# Reading a minibinder interface, substitution by substitution

Target, a DUF3168 domain-containing protein from Curtobacterium: MSPRTERAQQIADLIDNAVRTDGLDGVLVTINGLEVPQGAPDGAVIILPPRLTFPTYHQTEATWELLVTAGPVDNHIVAWDRIDSIVAAIAPGLDVTVAEPASFAPNAGPPLSAYLLTYTDPE
Binder, a minibinder of 63 residues, as it starts out: SIEELFDELYKIAEEGAKENGAERVYIAFEYDGIPFLFEFSADQSREEFLEELKRLIERARNQ

Modelled complex:
């Protein structure tokens, strides 16, 4: 496992602990978006590969992103409510710098509401 | 066919952008046993989307 994949899994474990501590049963936290069931009825957090920049040829900077997504497909108010709950549970443990609307389609199924969070590696 | 898959993926991306007010749509899919996570940006044309997707799949097949 590469160091970046290993770090992504460590971040996923932190987030999983945060959602469980907040009592959000059934939220899937994963580094593999194919694991998200269609419709994501309990919601999911997907840790994305970091964006890398090379400000010098000896330096690498990583910008971390994750998706928070939830169903149902056809009721955005319910989906946003679940997403907001998940974000509230995980944001205290992350240094979130940007949150923007996005969409996620699990397994080439119907696209769900999502939020894209940009955060600093929590160490 | 791969053309039918690409057309279906584009419809998903367009739907996600419109229905969710999203600048970015992420699509998880599998093709020939290979997992992909494809990012669509709402400012891409259909032609740019299809070219990017072709390059992604061709790169994966040649490794």
């Amino acid at each position: 496992m590469s160091p970046r994949t290993e770090r992504a899994q460590q971040i996923a474990d932190l987030i999983d602990n945060a959602v469980r501590t907040d009592g959000l049963d059934g939220v899937l936290v994963t580094i593999n978006g194919l694991e998200v069931p269609q419709g994501a009825p309990d919601g999911a957090v997907i840790i994305l590969p970091p964006r890398l920049t090379f400000p010098t040829y000896h330096q690498t900077e990583a910008t971390w992103e994750l998706l928070v997504t939830a169903g149902p497909v056809d009721n955005h108010i319910v989906a946003w409510d679940r997403i907001d709950s998940i974000v509230a549970a995980i944001a205290p443990g992350l240094d979130v710098t940007v949150a923007e609307p996005a969409s996620f389609a699990p397994n080439a199924g119907p696209p769900l509401s999502a939020y894209l969070l940009t955060y600093t590696d929590p160490e | 066919s791969i053309e039918e898959l690409f057309d279906e993926l584009y419809k998903i991306a367009e739907e996600g952008a419109k229905e969710n007010g999203a600048e970015r749509v992420y699509i998880a899919f599998e093709y020939d046993g290979i997992p992909f996570l494809f990012e669509f940006s709402a400012d891409q044309s259909r032609e740019e989307f299809l070219e990017e997707l072709k390059r992604l799949i061709e790169r994966a097949r040649n490794q």

A structure prediction model supplies every structure here, and its score for the interface supplies every verdict on binding; nothing is measured in a laboratory.

The target offers a mostly greasy surface. Its strands contribute Leu67, Ala102, Ser103, Phe104, Ala105, Leu112 and Leu116, a short helix adds Gly33 and Leu34, and a loop carries Ala108 and Pro111. Charge sits at the edge, with Arg51, Glu65 and Glu100. The binder lays helix 1 and strand 1 over this surface, strand 1 pairing backbone to backbone with the target's Ser103, Ala105, Asn107 and Ala108. Strand 2 lies beside them, and helix 2 stays away.

Each variant below is compared with the incumbent, the best design so far.

## R24F, Y26L and A28Q

What happens when three strand 1 residues change together? Arg24 sits near the target's Arg51, Tyr26 covers the target's Leu48, Leu67 and Leu116, and Ala28 rests on its Gly33, Leu34 and Phe104.

Prediction: the variant is predicted to bind worse, so the incumbent stays. Phe24 gains the target's Glu100, Ala102 and Leu116, but Leu26 keeps only Leu67. Losing the aromatic ring at 26 may be part of the cost, though the three substitutions are not separated.

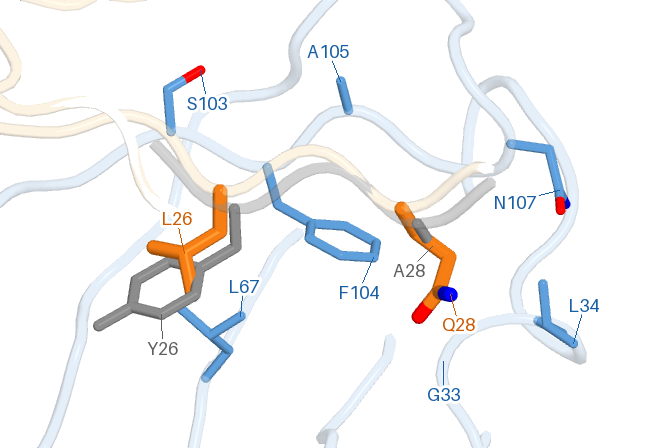
A28Q and Y26L, old side chains gray and new ones orange, beside the target's Gly33, Leu34, Leu67 and Phe104 in blue. In every panel, a dashed line is a polar contact in that particular model; a bond that most other predictions lack is treated as absent in the text.

## G16P, V25L and E30V

Can helix 1 take a proline at Gly16, which lies close to the target's Ser103 and Pro111, while strand 1 swaps Val25, resting on Ser103, and Glu30, at the fringe of Leu34?

Prediction: the combination is predicted to be severely damaging, and the incumbent stands. The model no longer places the binder with confidence, so no new contacts can be read. Proline inside a helix commonly disrupts it, which is a plausible reason but not an isolated one.

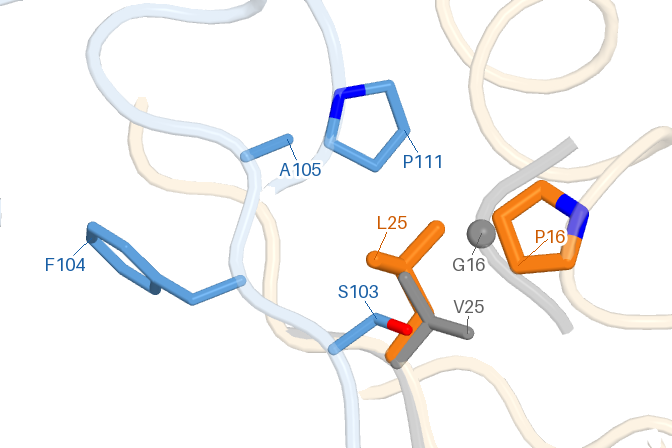
V25L and G16P near the target's Ser103, Phe104, Ala105 and Pro111.

## I12L and L37V

Do near-identical greasy side chains behave alike? Helix 1's Ile12 lies against the target's Ala108 and Pro111; strand 2's Leu37 lightly meets its Leu48 and Phe104.

Prediction: the modelled interface deteriorates, and the incumbent is kept. Leu12 holds Ala108 but loses Pro111, while Val37 stays at the margin and the binder's Arg24 gains Leu116. The different branching of leucine may fit Pro111 less well, but the pair leaves this unproven.

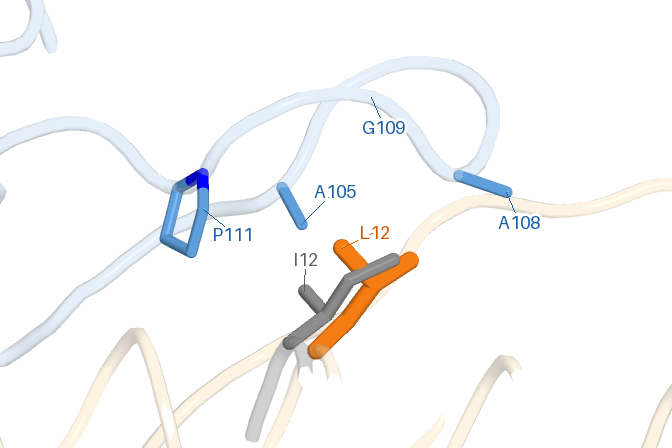
I12L beside the target's Ala105, Ala108, Gly109 and Pro111.

## L9H and E15D

Could two helix 1 substitutions sharpen the contact with the target's loop? Leu9 only brushes the target's Ala108, and Glu15 rests on its Pro111.

Prediction: this variant is predicted to be harmful, so it is not carried forward. His9 now sits firmly against Ala108, whereas Asp15 has only a slight touch on Pro111. Aspartate is one carbon shorter than glutamate, which may explain the weaker reach.

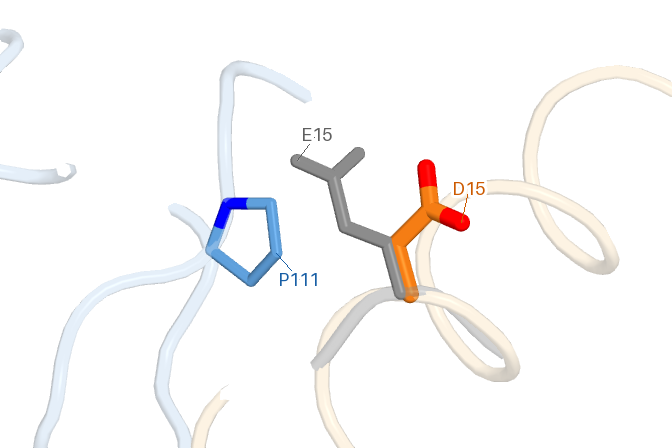
E15D beside the target's Pro111.

## N20E, A22L and E23Q

What if the end of helix 1 and the loop after it are altered? Asn20 hydrogen-bonds to the target's His76, Ser103 and Ser113, Ala22 nestles against Ala102 and Ser103, and Glu23 is at the edge of Pro101.

Prediction: binding is predicted to be worse, and the incumbent remains. Glu20 and Gln23 have no lasting target contact; Leu22 shifts to Pro101 and Ala102, and the binder's Tyr26 adds Ala102. The lost hydrogen bonds at 20 are a likely contributor.

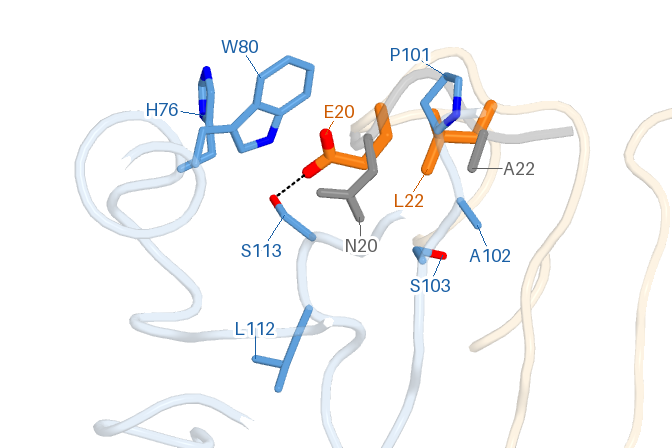
N20E and A22L among the target's His76, Pro101, Ala102, Ser103 and Ser113.

## R24Q and Y26H

Is strand 1 better off without the positive charge of Arg24, close to the target's Arg51, and with a smaller ring in place of Tyr26 on Leu48, Leu67 and Leu116?

Prediction: the pair is predicted to be damaging; the incumbent holds. Gln24 keeps its backbone bond to the target's Ser103, and His26 retains Leu67 but not Leu48 or Leu116. A more polar ring probably suits these leucines less well, and relieving the like charges at 24 does not rescue the pair.

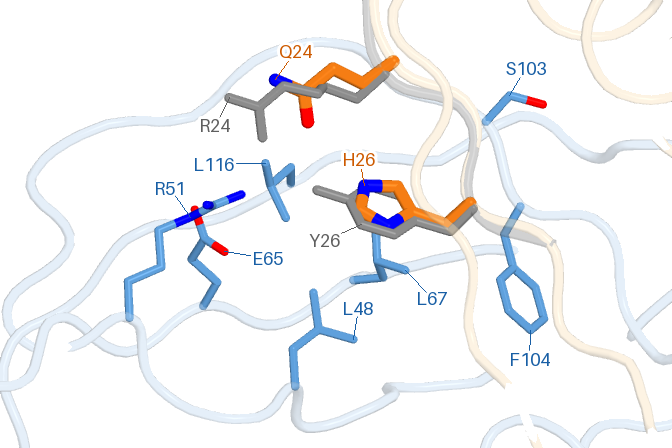
Y26H and R24Q near the target's Leu48, Arg51, Glu65, Leu67 and Leu116.

## L9A, N20S and I27V

How much trimming can the binder stand? Helix 1's Leu9 grazes the target's Ala108, Asn20 makes its hydrogen bonds to His76, Ser103 and Ser113, and strand 1's Ile27 rests on Ala105.

Prediction: a large loss is expected, and the incumbent is unchanged. Without a trustworthy placement of the binder, the new contacts are unknown. All three side chains shrink, so lost contact area is a reasonable suspicion, with no single culprit.

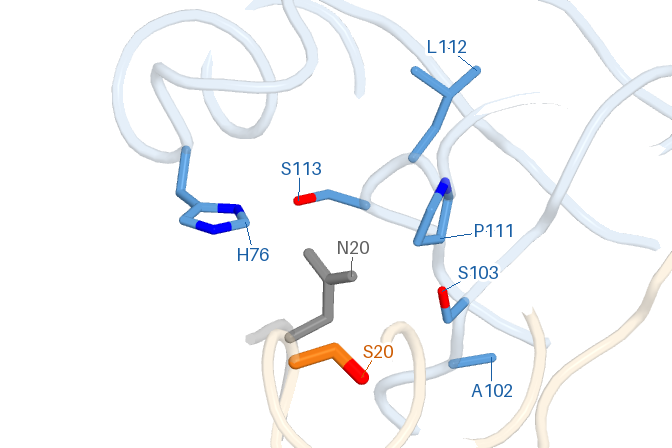
N20S near the target's His76, Ser103, Pro111, Leu112 and Ser113.

## E19H and A28W

Does more contact mean better binding? Helix 1's Glu19 has a faint contact with the target's His76, and strand 1's small Ala28 sits on Gly33, Leu34 and Phe104.

Prediction: no; the variant is predicted to bind worse and is set aside. His19 reaches the target's Ser103, Leu112 and Ser113, and Trp28 adds Asn32 and Ile46. Asn20, however, exchanges its bonds to Ser103 and Ser113 for others to Trp80 and the backbone of Ala102. Trp28's bulk may strain a spot that holds alanine, though E19H could also be responsible.

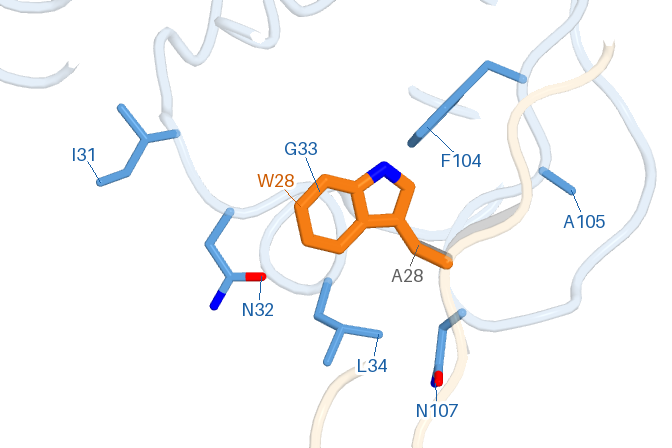
A28W among the target's Asn32, Gly33, Leu34 and Phe104.

## N20H, E30P and P35D

What does a histidine do at helix 1's Asn20, which bonds to the target's His76, Ser103 and Ser113, when strand 1's Glu30 and strand 2's Pro35, both near Leu34, change too?

Prediction: the trio is predicted to be advantageous and becomes the incumbent. His20 bonds to the target's Ser103 and the backbone of Leu112, and also lies against Pro111, Leu112 and Ser113. Pro30 settles on Leu34, and Asp35 gains a hydrogen bond to Asn32. The broader, still polar contact of His20 may help, but the credit is shared.

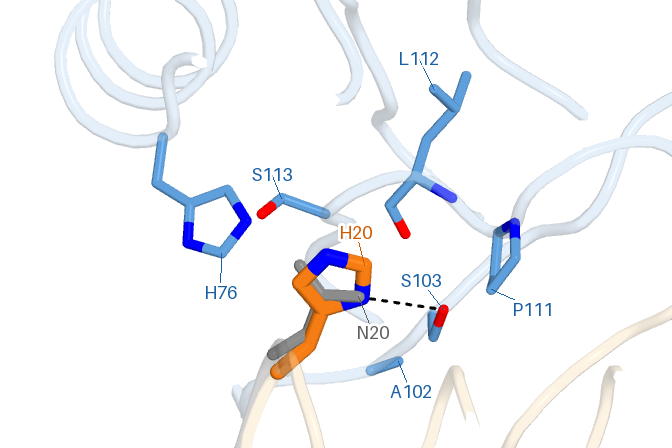
N20H beside the target's Ser103, Pro111, Leu112 and Ser113.

## Y26F and I27A

Do Tyr26's hydroxyl and Ile27's bulk matter? In strand 1, Tyr26 covers the target's Leu48, Leu67 and Leu116, while Ile27 rests on Ala105.

Prediction: the modelled interface deteriorates, leaving the incumbent in place. Phe26 keeps all of Tyr26's contacts, but Ala27 only skims Ala105, and His20's bonds shift from Ser103 and Leu112 to Pro111 and Ser113. The smaller side chain at 27 is the likelier weakness.

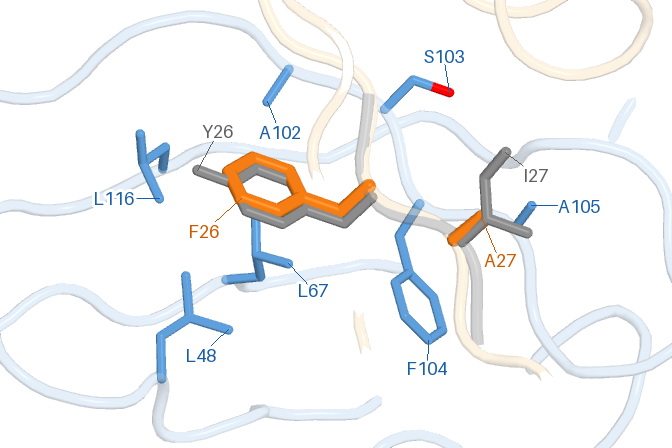
Y26F and I27A near the target's Leu48, Leu67, Ala105 and Leu116.

## Y26W and F29L

Will a larger ring suit Tyr26's place over the target's Leu48, Leu67 and Leu116, with neighboring Phe29, peripheral to Leu34 and Ala108, becoming leucine?

Prediction: the change is predicted to be helpful, and both substitutions are carried forward. Trp26 keeps the same three leucines, Leu29 stays peripheral, and Ile27 adds Ala108, although Glu39 loses its salt bridge with the target's Arg51. A broad aromatic surface plausibly suits the leucines, but the contacts explain little of the gain.

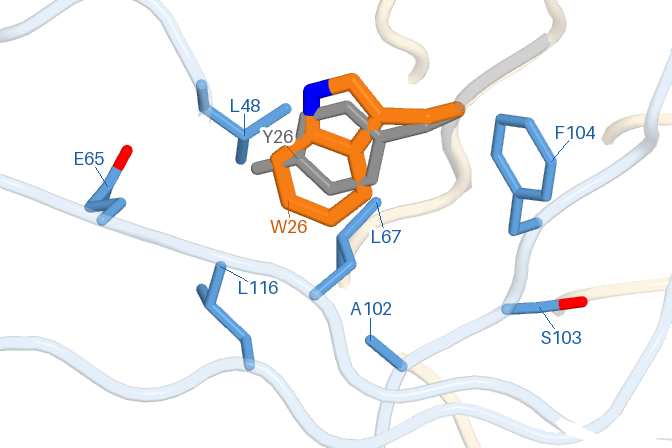
Y26W over the target's Leu48, Leu67 and Leu116.

## W26F, L29F and F49H

What if Trp26, on the target's three leucines, becomes phenylalanine, peripheral Leu29 returns to phenylalanine, and helix 2's Phe49, away from the target, becomes histidine?

Prediction: the variant is predicted to bind better and is the new incumbent. Phe26 preserves every contact of Trp26, Phe29 stays marginal, and His49 still touches nothing. Arg24 gains a salt bridge with the target's Glu100, an attraction between opposite charges that may contribute.

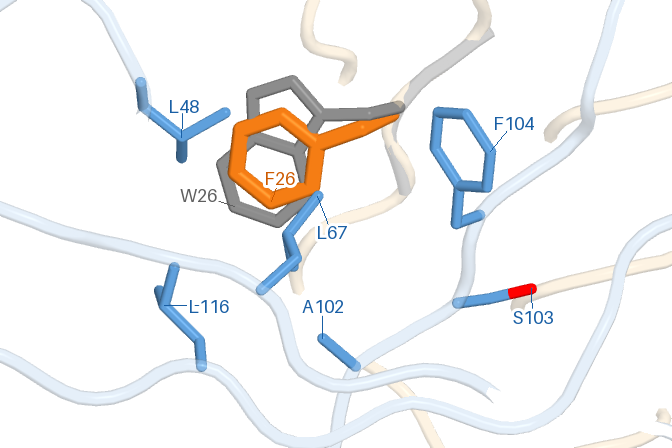
W26F over the target's Leu48, Leu67 and Leu116.

## R24T, F29N and E39K

How much rests on charge? Strand 1's Arg24 pairs with the target's Glu65 and Glu100 and covers Leu116, Phe29 is peripheral, and strand 2's Glu39 pairs with Arg51.

Prediction: this is predicted to be severely harmful, and the incumbent stays. Thr24 keeps only its backbone bond to Ser103, Lys39 merely nears Glu65, and Asp35 loses Asn32. Losing the salt bridges, with a positive charge now at 39 in Arg51's neighborhood, is the likely reason.

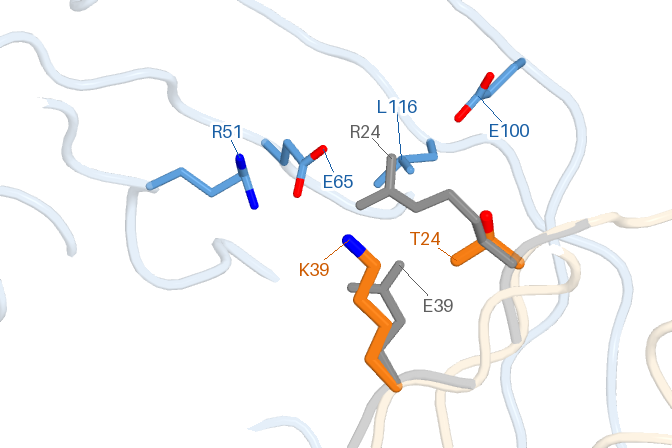
R24T and E39K near the target's Arg51, Glu65, Glu100 and Leu116.

## E52L and K54R

Do changes in helix 2 register at all, given that neither Glu52 nor Lys54 meets the target?

Prediction: both are predicted to be tolerated, with binding about the same; the incumbent is retained. Leu52 and Arg54 remain clear of the target, which fits the flat result.

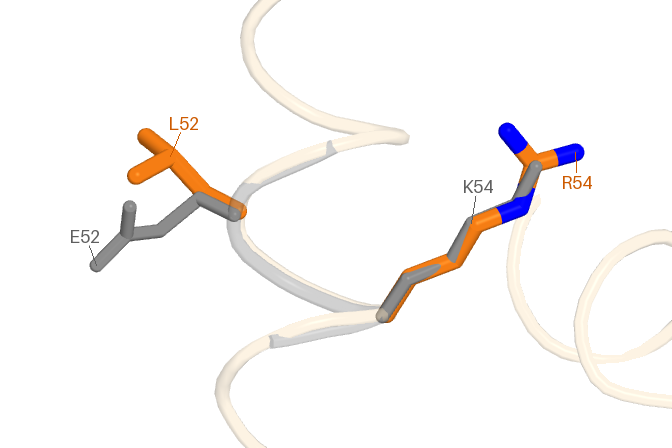
E52L and K54R, with no target residue close enough to be drawn.

## A28S, P30E and H49Q

Can strand 1 accept serine for Ala28, on the target's Gly33, Leu34 and Phe104, and glutamate for Pro30, on Leu34, while distant His49 becomes glutamine?

Prediction: the set is predicted to be harmless, roughly level with the incumbent, which stays. Ser28 keeps its neighbors and adds hydrogen bonds to the backbone of Gly33 and Asn107; Glu30 retreats to the fringe of Leu34. Serine is nearly as small as alanine, which probably explains its acceptance.

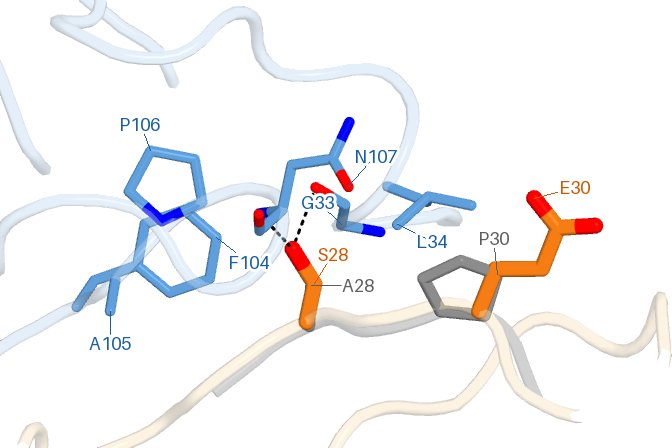
A28S and P30E near the target's Gly33, Leu34, Phe104 and Asn107.

## E15K, L37I and E39D

Does the interface notice a reversed charge at helix 1's Glu15, on the target's Pro111, plus strand 2 changes at Leu37, on Phe104, and Glu39, paired with Arg51?

Prediction: little changes overall, and the incumbent is kept. Lys15 still rests on Pro111 and Ile37 adds Leu48, yet Asp39 loses Arg51 and Arg24 loses Glu100. The contacts do not explain why these lost salt bridges cost so little.

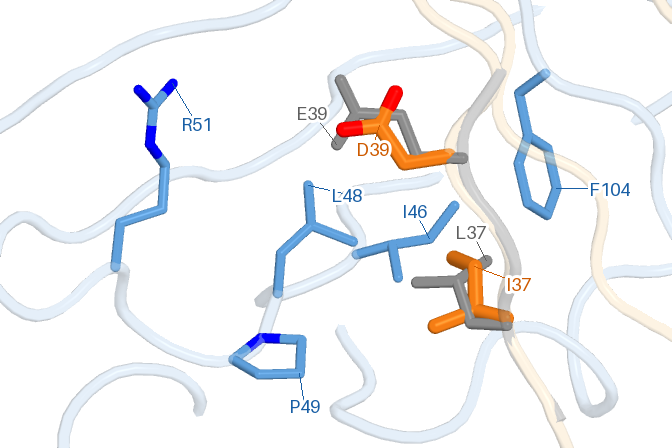
L37I and E39D near the target's Leu48, Arg51 and Phe104.

## The final design

The last incumbent is the overall best, predicted to bind far better than the starting design. It differs by N20H, Y26F, E30P, P35D and F49H.

Final binder: SIEELFDELYKIAEEGAKEHGAERVFIAFPYDGIDFLFEFSADQSREEHLEELKRLIERARNQ

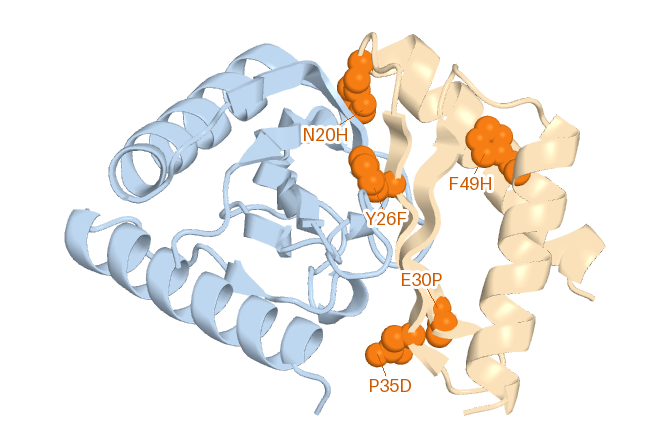
The whole final complex, target pale blue and binder pale orange, with side chains that differ from the start as orange spheres.

## What this target wants from a binder

The predictions favor a flat aromatic residue at 26, over the target's Leu48, Leu67 and Leu116: tryptophan and phenylalanine appear in improved variants, leucine and histidine only in worse ones. Position 28 favors something small, since serine is tolerated while the variants with glutamine or tryptophan lose.

At 20, histidine is the best choice seen, meeting Ser103 and Leu112; variants with glutamate or serine fare worse. Arginine at 24 looks worth keeping near Glu65 and Glu100, as every variant replacing it declines. A negative residue at 39 can pair with Arg51, though that bridge seems dispensable; lysine there is best avoided. Bulky, greasy side chains at 12 and 27 suit Ala105, Ala108 and Pro111.

Positions 30 and 35 sit by Leu34, where proline and aspartate arrive with a gain, yet glutamate at 30 does as well. Proline within helix 1 is a risk. Most substitutions came in groups, so these remain leanings, not proofs.